Researcher: What does the starting design look like on its target, the crossover junction endodeoxyribonuclease RuvC from Bacillaceae?

The target sequence is: MSRKEYVIVLDLSLNETGYAVFRRKSRGNPGLVEWGTINNDHFETSQEGRKLQRIEMQLMTLRASFFPADIVCEEWLANVKNSGRVNKNNGYTSAYKLGGVHGIAKKVFNDVSEFYFINNKTMKRVFAGNGNAEKQDIIDKCYEIKEKLVGKKTAPLFTVKNDNDADAIGLGVTYFTETGEWK

The starting design, a 90-residue minibinder, is: NEEVDAVIALAENFDLSGLPDTPEVKEHIALFKKVLRKLKKTYKKYKEAEAAGDDEEARKLLATIRVRMDYLMKNLRYLMRQAAENQAAQ

Folding the sequences together gives this model.
Amino acid sequence: MSRKEYVIVLDLSLNETGYAVFRRKSRGNPGLVEWGTINNDHFETSQEGRKLQRIEMQLMTLRASFFPADIVCEEWLANVKNSGRVNKNNGYTSAYKLGGVHGIAKKVFNDVSEFYFINNKTMKRVFAGNGNAEKQDIIDKCYEIKEKLVGKKTAPLFTVKNDNDADAIGLGVTYFTETGEWK
Amino acid sequence: NEEVDAVIALAENFDLSGLPDTPEVKEHIALFKKVLRKLKKTYKKYKEAEAAGDDEEARKLLATIRVRMDYLMKNLRYLMRQAAENQAAQ
Repeated sequence: MSRKEYVIVLDLSLNETGYAVFRRKSRGNPGLVEWGTINNDHFETSQEGRKLQRIEMQLMTLRASFFPADIVCEEWLANVKNSGRVNKNNGYTSAYKLGGVHGIAKKVFNDVSEFYFINNKTMKRVFAGNGNAEKQDIIDKCYEIKEKLVGKKTAPLFTVKNDNDADAIGLGVTYFTETGEWK
Repeated sequence: NEEVDAVIALAENFDLSGLPDTPEVKEHIALFKKVLRKLKKTYKKYKEAEAAGDDEEARKLLATIRVRMDYLMKNLRYLMRQAAENQAAQ
């Protein structure tokens, strides 16, 4: 099979990227083997370049640790047209900053991985059963299915930091549900 | 093989004593050590696959080795810069 051993799931954000790493098995659901966040809150707002450098190094670590892998990200381009916010200068928008983070992810993975994108509303509907699920609902779902994620032995130790790594887990399960590999 | 041996030797002999004791540097050191361990294990498996004539497995392992070597060299350059800057601050 041409499917990669790993799937690295990224909920990309300049300040707190969520990530989840799944390992495919010959039988049963892919297993969640590492998850967490890349937190840049210790940098000042003006230090965007340093935040991007740290994200790049952390993503390179994931690439080196879990190889070969394909990449699953939250879909982001659908909202570029519209936030309604107007900066008086040439293009400071949330979309512009998010585009930079996606550029870093492309730089790190593009030559060695395929990218797949999942819409956030699709993840909420598929993973949580409600396309309008709230952040706590996603977290609660992760705990509900922790045995499926990490196995019975590890499940008592399972935790998520916040909604960022929970969203990454949900995106990954949604991806595998759509490929027929989950359940 | 000679390239991998050289990178492993460089990584293992890198002197950590000149580095600043900051959370960011500690994080890079931990990640560096983790990937070095993975490289050494993968390299051993690669030599076994090559000896067994398992060309497909050897090819996959070589791709993994290249990714891990690229990371280690970039992390080493970062750590070398931190050591030099720390020494200059003396």

Modeller: All structures and binding outcomes here are computed, not measured. The binder lays its second and third helices against a target helix. In the middle, binder Tyr71 contacts target Met57, Met60, Thr61 and Ala64, with binder Val67 nearby. Around them, binder Glu27, Lys34 and Asp70 form salt bridges with target Arg54, Glu34 and Arg63, respectively.

Researcher: The first candidate changes binder Glu27 to Trp and Asp70 to Phe. Besides those salt bridges, Glu27 has a hydrogen bond to target Gln58. Does the pair improve binding, or is it a liability?

Modeller: It's predicted to be a large liability, so the starting design remains the reference, our best so far. The candidate has no reliable placement on the target. Aromatic rings cannot replace the charge pairing with two target arginines, which may explain the loss, though neither change is isolated.

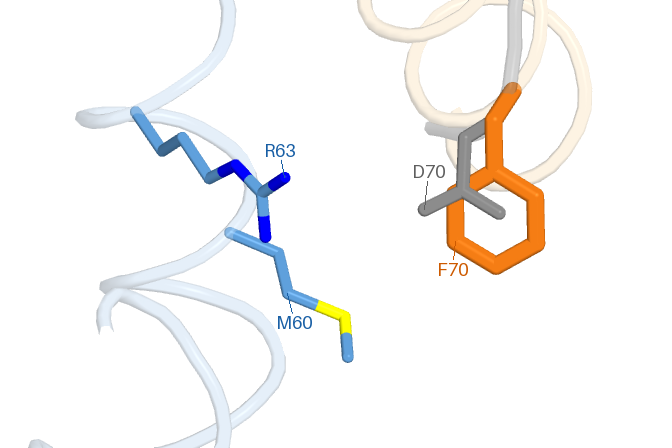
Binder Asp70 to Phe near target Met60 and Arg63, with the old side chain gray, the new one orange and target residues blue. Throughout, dashed lines are the polar contacts of just the one model drawn; some don't hold up in repeat predictions, and the text doesn't count them.

Researcher: Next come binder Lys38 to Leu and Gln82 to Glu. Lys38 rests against target Ser65, while Gln82 has no lasting target contact. Is this candidate predicted to be the better binder?

Modeller: Yes, predicted far better, and it becomes the reference. Leu38 still rests on target Ser65, and Glu82 stays out of contact. Leucine may fit without the cost of partly burying a charge, but an indirect contribution from Glu82 is possible.

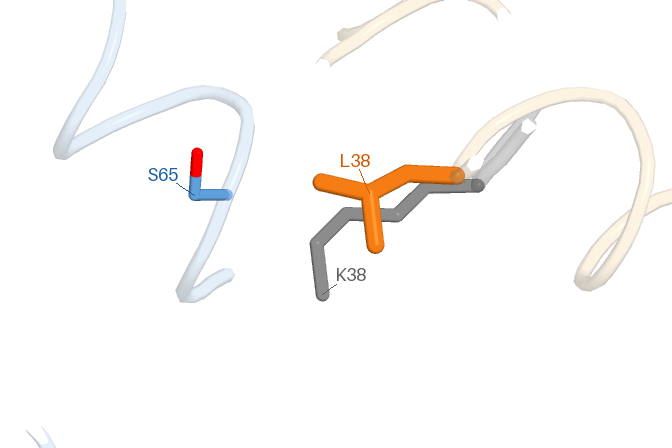
Binder Lys38 to Leu beside target Ser65.

Researcher: Take binder Lys34 to Met and Leu38 to Lys, where the old residues pair with target Glu34 and touch target Ser65, respectively. Is this version a better binder than the reference?

Modeller: No, it's modelled as much poorer. Met34 only grazes target Thr61 and Ser65, while Lys38 keeps the Ser65 contact. Binder Ala63 now packs against target Phe67, and binder Asp70 regains its bridge to target Arg63, which has lapsed in the reference. Those gains apparently cannot offset losing the Lys34 bridge and the leucine together.

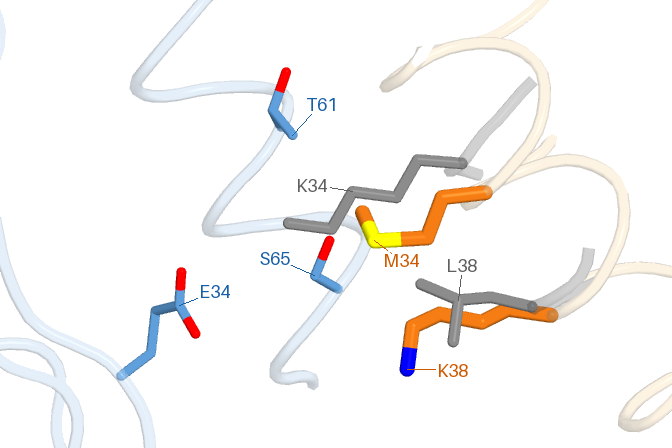
Binder Lys34 to Met and Leu38 to Lys, with target Glu34, Thr61 and Ser65.

Researcher: Binder Glu27 engages target Arg54 and Gln58, and binder Leu38 meets target Ser65. Could Glu27 to Gln with Leu38 to Phe weaken the interaction?

Modeller: Yes, it's expected to weaken it greatly. No dependable bound arrangement emerges. Glutamine keeps glutamate's shape but lacks the charge for a salt bridge, and phenylalanine may be too bulky here. Either could be responsible.

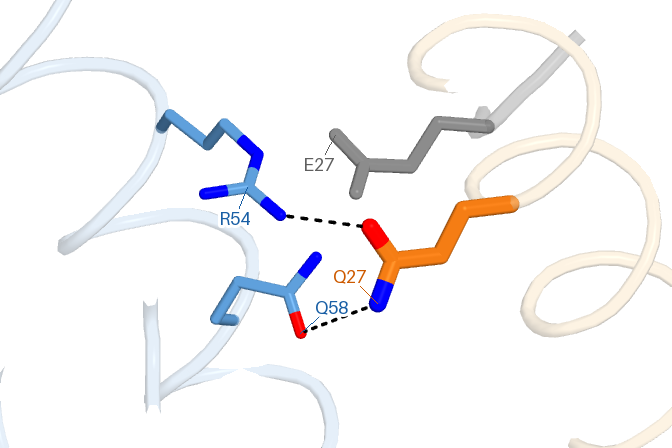
Binder Glu27 to Gln, with target Arg54 and Gln58.

Researcher: Now binder Glu24 to Met, Glu27 to Lys and Ala63 to Glu. Glu24 brushes target Phe43, Glu27 pairs with target Arg54, and Ala63 brushes target Phe67. Can you tell me whether these improve or worsen binding?

Modeller: They sharply worsen predicted binding, and the binder's position becomes uncertain. Lys27 would put a positive charge by target Arg54, so repulsion is a plausible cause, although the other changes may contribute.

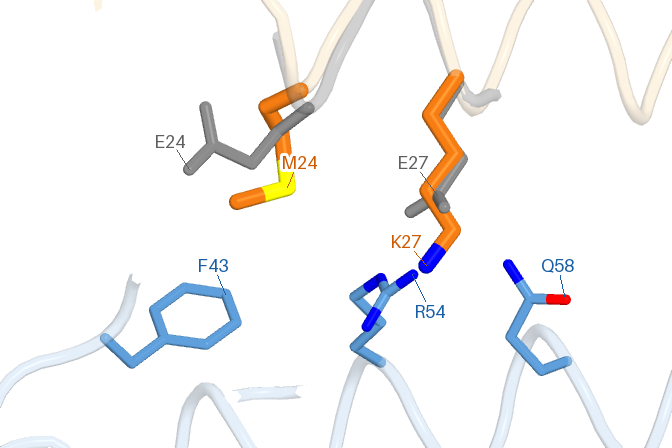
Binder Glu27 to Lys and Glu24 to Met, laid onto the earlier design's pose, with target Phe43, Arg54 and Gln58.

Researcher: Binder Ala63 lightly touches target Phe67, and binder Val67 nestles among target Arg63, Ala64 and Phe67. Does Ala63 to Lys with Val67 to Thr improve binding, or is it a liability?

Modeller: It's a severe liability in the prediction, with no trustworthy contacts to inspect. Threonine is about valine's size but brings a hydroxyl into a largely nonpolar contact, which may be costly. The new lysine might also be unwelcome near target Arg63.

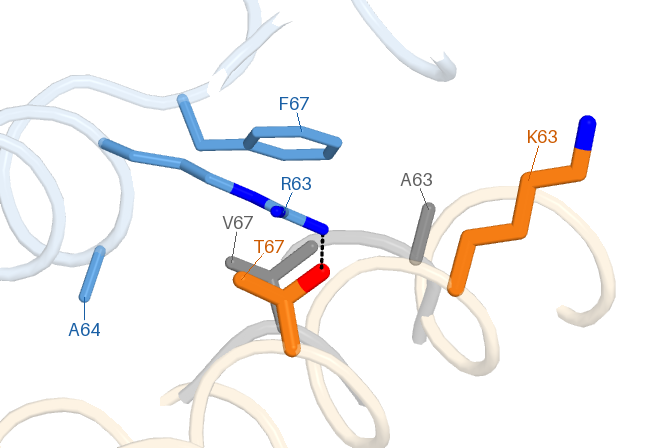
Binder Val67 to Thr and Ala63 to Lys, with target Arg63, Ala64 and Phe67.

Researcher: Another candidate has binder Lys34 to Asn, Val67 to Leu and Tyr71 to Lys. Lys34 bridges to target Glu34, Val67 sits by target Phe67, and Tyr71 covers the central patch while hydrogen-bonding to target Thr61. Is it predicted to be better?

Modeller: No, predicted far worse, without a settled binding mode. Putting a charge in place of a ring against two target methionines seems unfavorable, but the missing salt bridge and leucine's different shape could matter too.

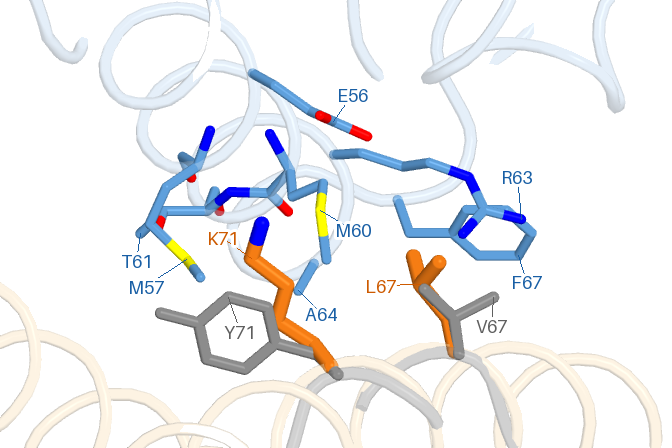
Binder Val67 to Leu and Tyr71 to Lys, laid onto the earlier design's pose, with target residues including Met57, Met60, Thr61, Ala64 and Phe67.

Researcher: Binder Arg68 lies against target Ala64 and hydrogen-bonds to the target backbone at Ala64 and Ser65. Binder Asp70 only skims target Arg63. Is the version with Arg68 to Asn and Asp70 to Glu better than the reference?

Modeller: No, it's computed to be a much poorer binder, and it cannot be placed reliably. Asparagine is probably too short to reach the backbone atoms that arginine holds. The longer acid at position 70 looks milder, but its effect isn't separated.

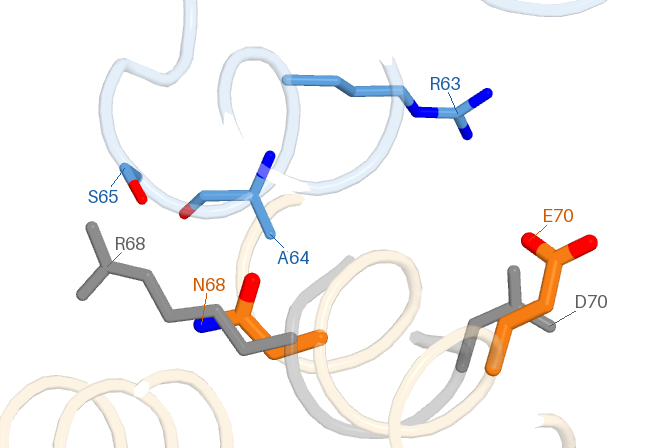
Binder Arg68 to Asn and Asp70 to Glu, with target Arg63, Ala64 and Ser65.

Researcher: Binder His28 leans on target Met57, and Arg68 makes those backbone bonds. Could His28 to Trp with Arg68 to Ser weaken the interaction?

Modeller: Yes, it's predicted to weaken it. Trp28 keeps the contact with target Met57, but Ser68 hardly reaches target Ala64. Binder Val67 and Tyr71 lose that alanine, and binder Leu38 loses target Ser65. Binder Ala63 and Asp70 engage target Phe67 and Arg63 more firmly, while binder Lys74 approaches the like-charged target Lys107. This suggests that Arg68 helps seat the surrounding interface, though tryptophan's bulk could also shift it.

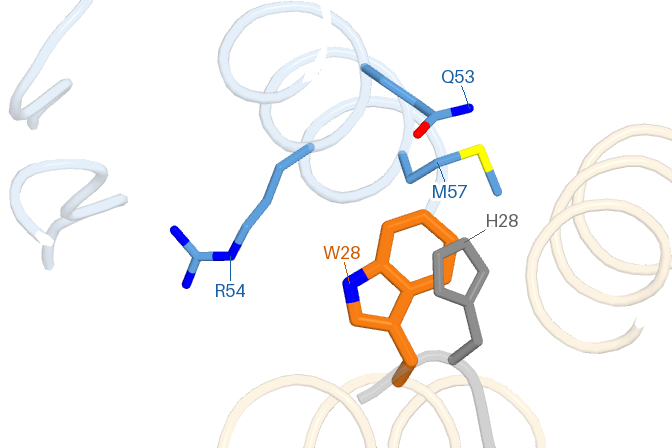
Binder His28 to Trp, with target Gln53, Arg54 and Met57.

Researcher: Binder Glu24 and Ala63 make only glancing contact with target Phe43 and Phe67, respectively. Can you tell me whether Glu24 to Arg with Ala63 to Thr improves or worsens binding?

Modeller: It greatly worsens modelled binding, leaving no convincing docked structure. Such light contacts don't explain so large a loss. Arginine might be repelled by nearby target arginines, but that is conjecture.

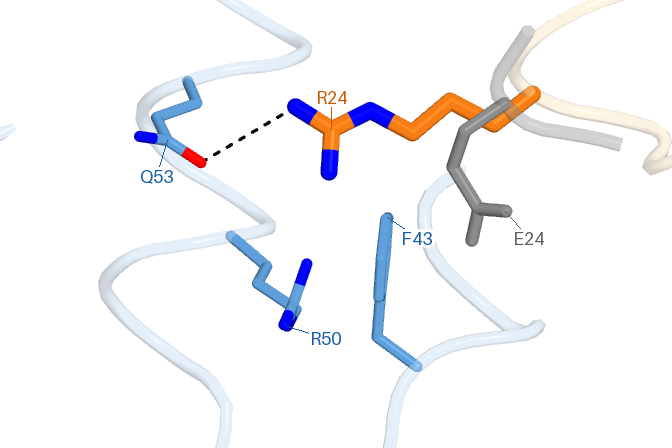
Binder Glu24 to Arg, with target Phe43, Arg50 and Gln53.

Researcher: Consider binder His28 to Phe and Val67 to Lys. His28 touches target Met57, and Val67 touches target Arg63, Ala64 and Phe67. Is that an improvement or a liability?

Modeller: A major predicted liability, with the bound geometry unresolved. Lysine would bring a long, charged chain into a compact site beside target Arg63. That seems the likelier cause, though Phe28 cannot be cleared.

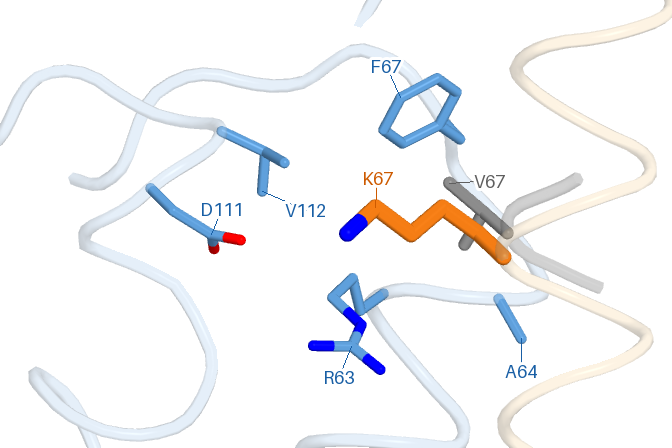
Binder Val67 to Lys, with target Arg63, Ala64, Phe67, Asp111 and Val112.

Researcher: What about binder Leu31 to Asn, Thr64 to Val and Ala83 to Glu? Leu31 meets target Thr61, Thr64 meets target Phe67, and Ala83 has no regular partner. Is this predicted to be the better binder?

Modeller: No, predicted comparable, so the changes aren't kept. Asn31 and Val64 retain the same partners, and Glu83 gains none. These sites may tolerate shifts in polarity, or opposing effects may cancel.

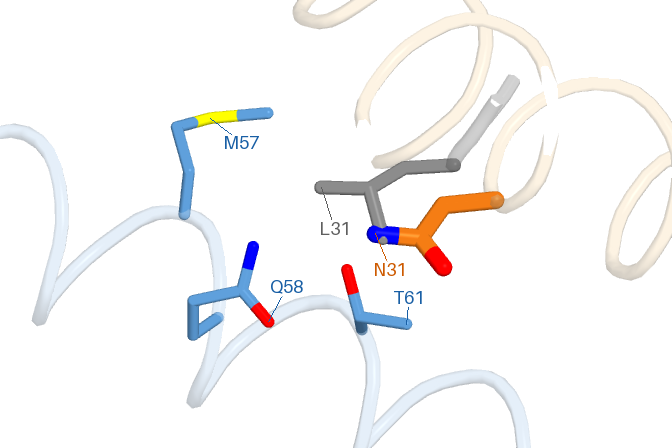
Binder Leu31 to Asn, with target Met57, Gln58 and Thr61.

Researcher: Binder Glu24 grazes target Phe43, and binder Lys74 lies along target Met60. With Glu24 to Leu and Lys74 to Phe, is the binder better than the reference?

Modeller: Yes, it's the better binder in the prediction and becomes the reference. Leu24 packs against target Arg54, and Phe74 spreads over target Glu56, Met57 and Met60. Flexible, nonpolar methionines suit aromatic rings, so broader packing plausibly helps, although Leu24 may share the credit.

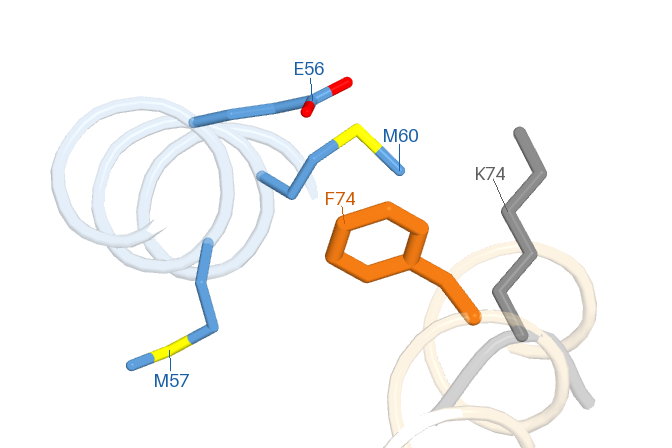
Binder Lys74 to Phe, with target Glu56, Met57 and Met60.

Researcher: Next are binder Leu16 to Glu, Leu24 to Glu and His28 to Ala. Leu16 is in a loop without steady target contact, Leu24 touches target Arg54, and His28 touches target Met57. Could these weaken the interaction?

Modeller: Unlikely; they're expected to strengthen it, and this becomes the reference. The restored Glu24 hydrogen-bonds to target His42 and rests on target Phe43. Neither Glu16 nor Ala28 holds a target contact. Binder Tyr78 now reaches target Gln53 and Met57, while binder Thr64 leaves target Phe67. The smaller alanine may let the helices settle differently, but no single change can claim the gain.

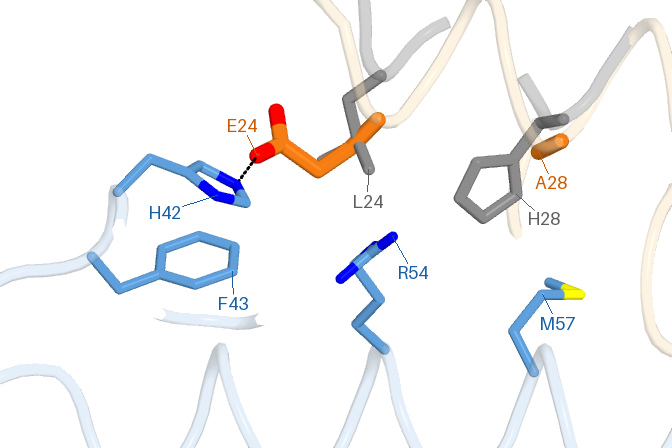
Binder Leu24 to Glu and His28 to Ala, with target His42, Phe43, Arg54 and Met57.

Researcher: Binder Tyr71 spans target Met57, Met60, Thr61 and Ala64, and binder Asn75 touches target Met57. Can you tell me whether Tyr71 to Val with Asn75 to Leu improves or worsens binding?

Modeller: Neither; the prediction looks neutral, and the reference stays. Val71 keeps only target Met60 and Ala64, losing the hydrogen bond to target Thr61, and binder Val67 loses target Ala64. Binder Leu75 contacts target Met57, now joined by binder Leu31. That nonpolar packing may compensate for the missing ring.

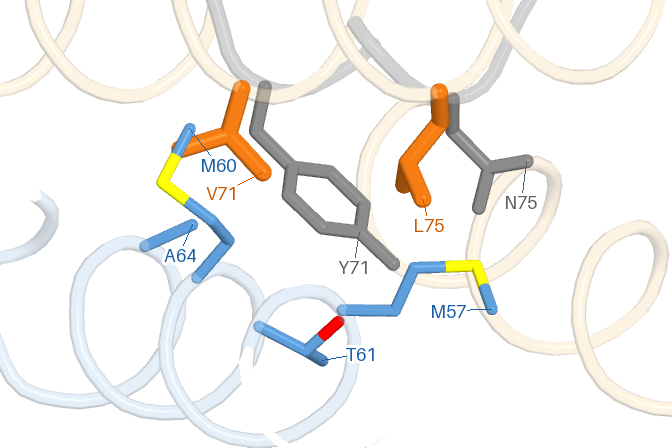
Binder Tyr71 to Val and Asn75 to Leu, with target Met57, Met60, Thr61 and Ala64.

Researcher: Which design comes out best overall?

Modeller: The one carrying binder Leu16 to Glu, His28 to Ala, Lys38 to Leu, Lys74 to Phe and Gln82 to Glu. It is predicted to bind far better than the start, with a confidently modelled interface.

Its sequence is: NEEVDAVIALAENFDESGLPDTPEVKEAIALFKKVLRLLKKTYKKYKEAEAAGDDEEARKLLATIRVRMDYLMFNLRYLMREAAENQAAQ

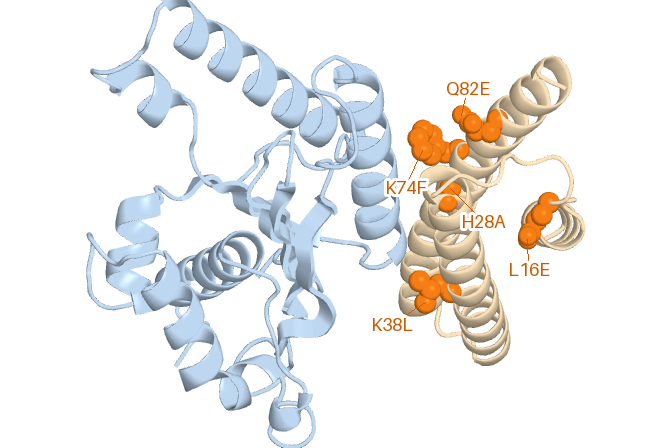
The whole final complex, with the target pale blue, the binder pale orange and side chains that differ from the start as orange spheres.

Researcher: So what does this target want from a binder?

Modeller: The predictions favor nonpolar cover over target Met57 and Met60, supplied by binder Tyr71, Phe74 and Tyr78, although valine at 71 does comparably when paired with leucine at 75. They also favor compact Val67 against target Ala64 and Phe67, and Leu38 against target Ser65.

Around that packing, they favor matched polar partners: binder Glu27 with target Arg54 and Gln58, binder Lys34 with target Glu34, binder Glu24 with target His42, and the long binder Arg68 reaching the target backbone. Binder position 28 can be small.

They argue against removing the charges at binder 27 and 34, shortening Arg68, putting polar groups at 67 or lysine at 71, and enlarging 28 or 63. Because every candidate combines changes, each of these preferences remains an inference.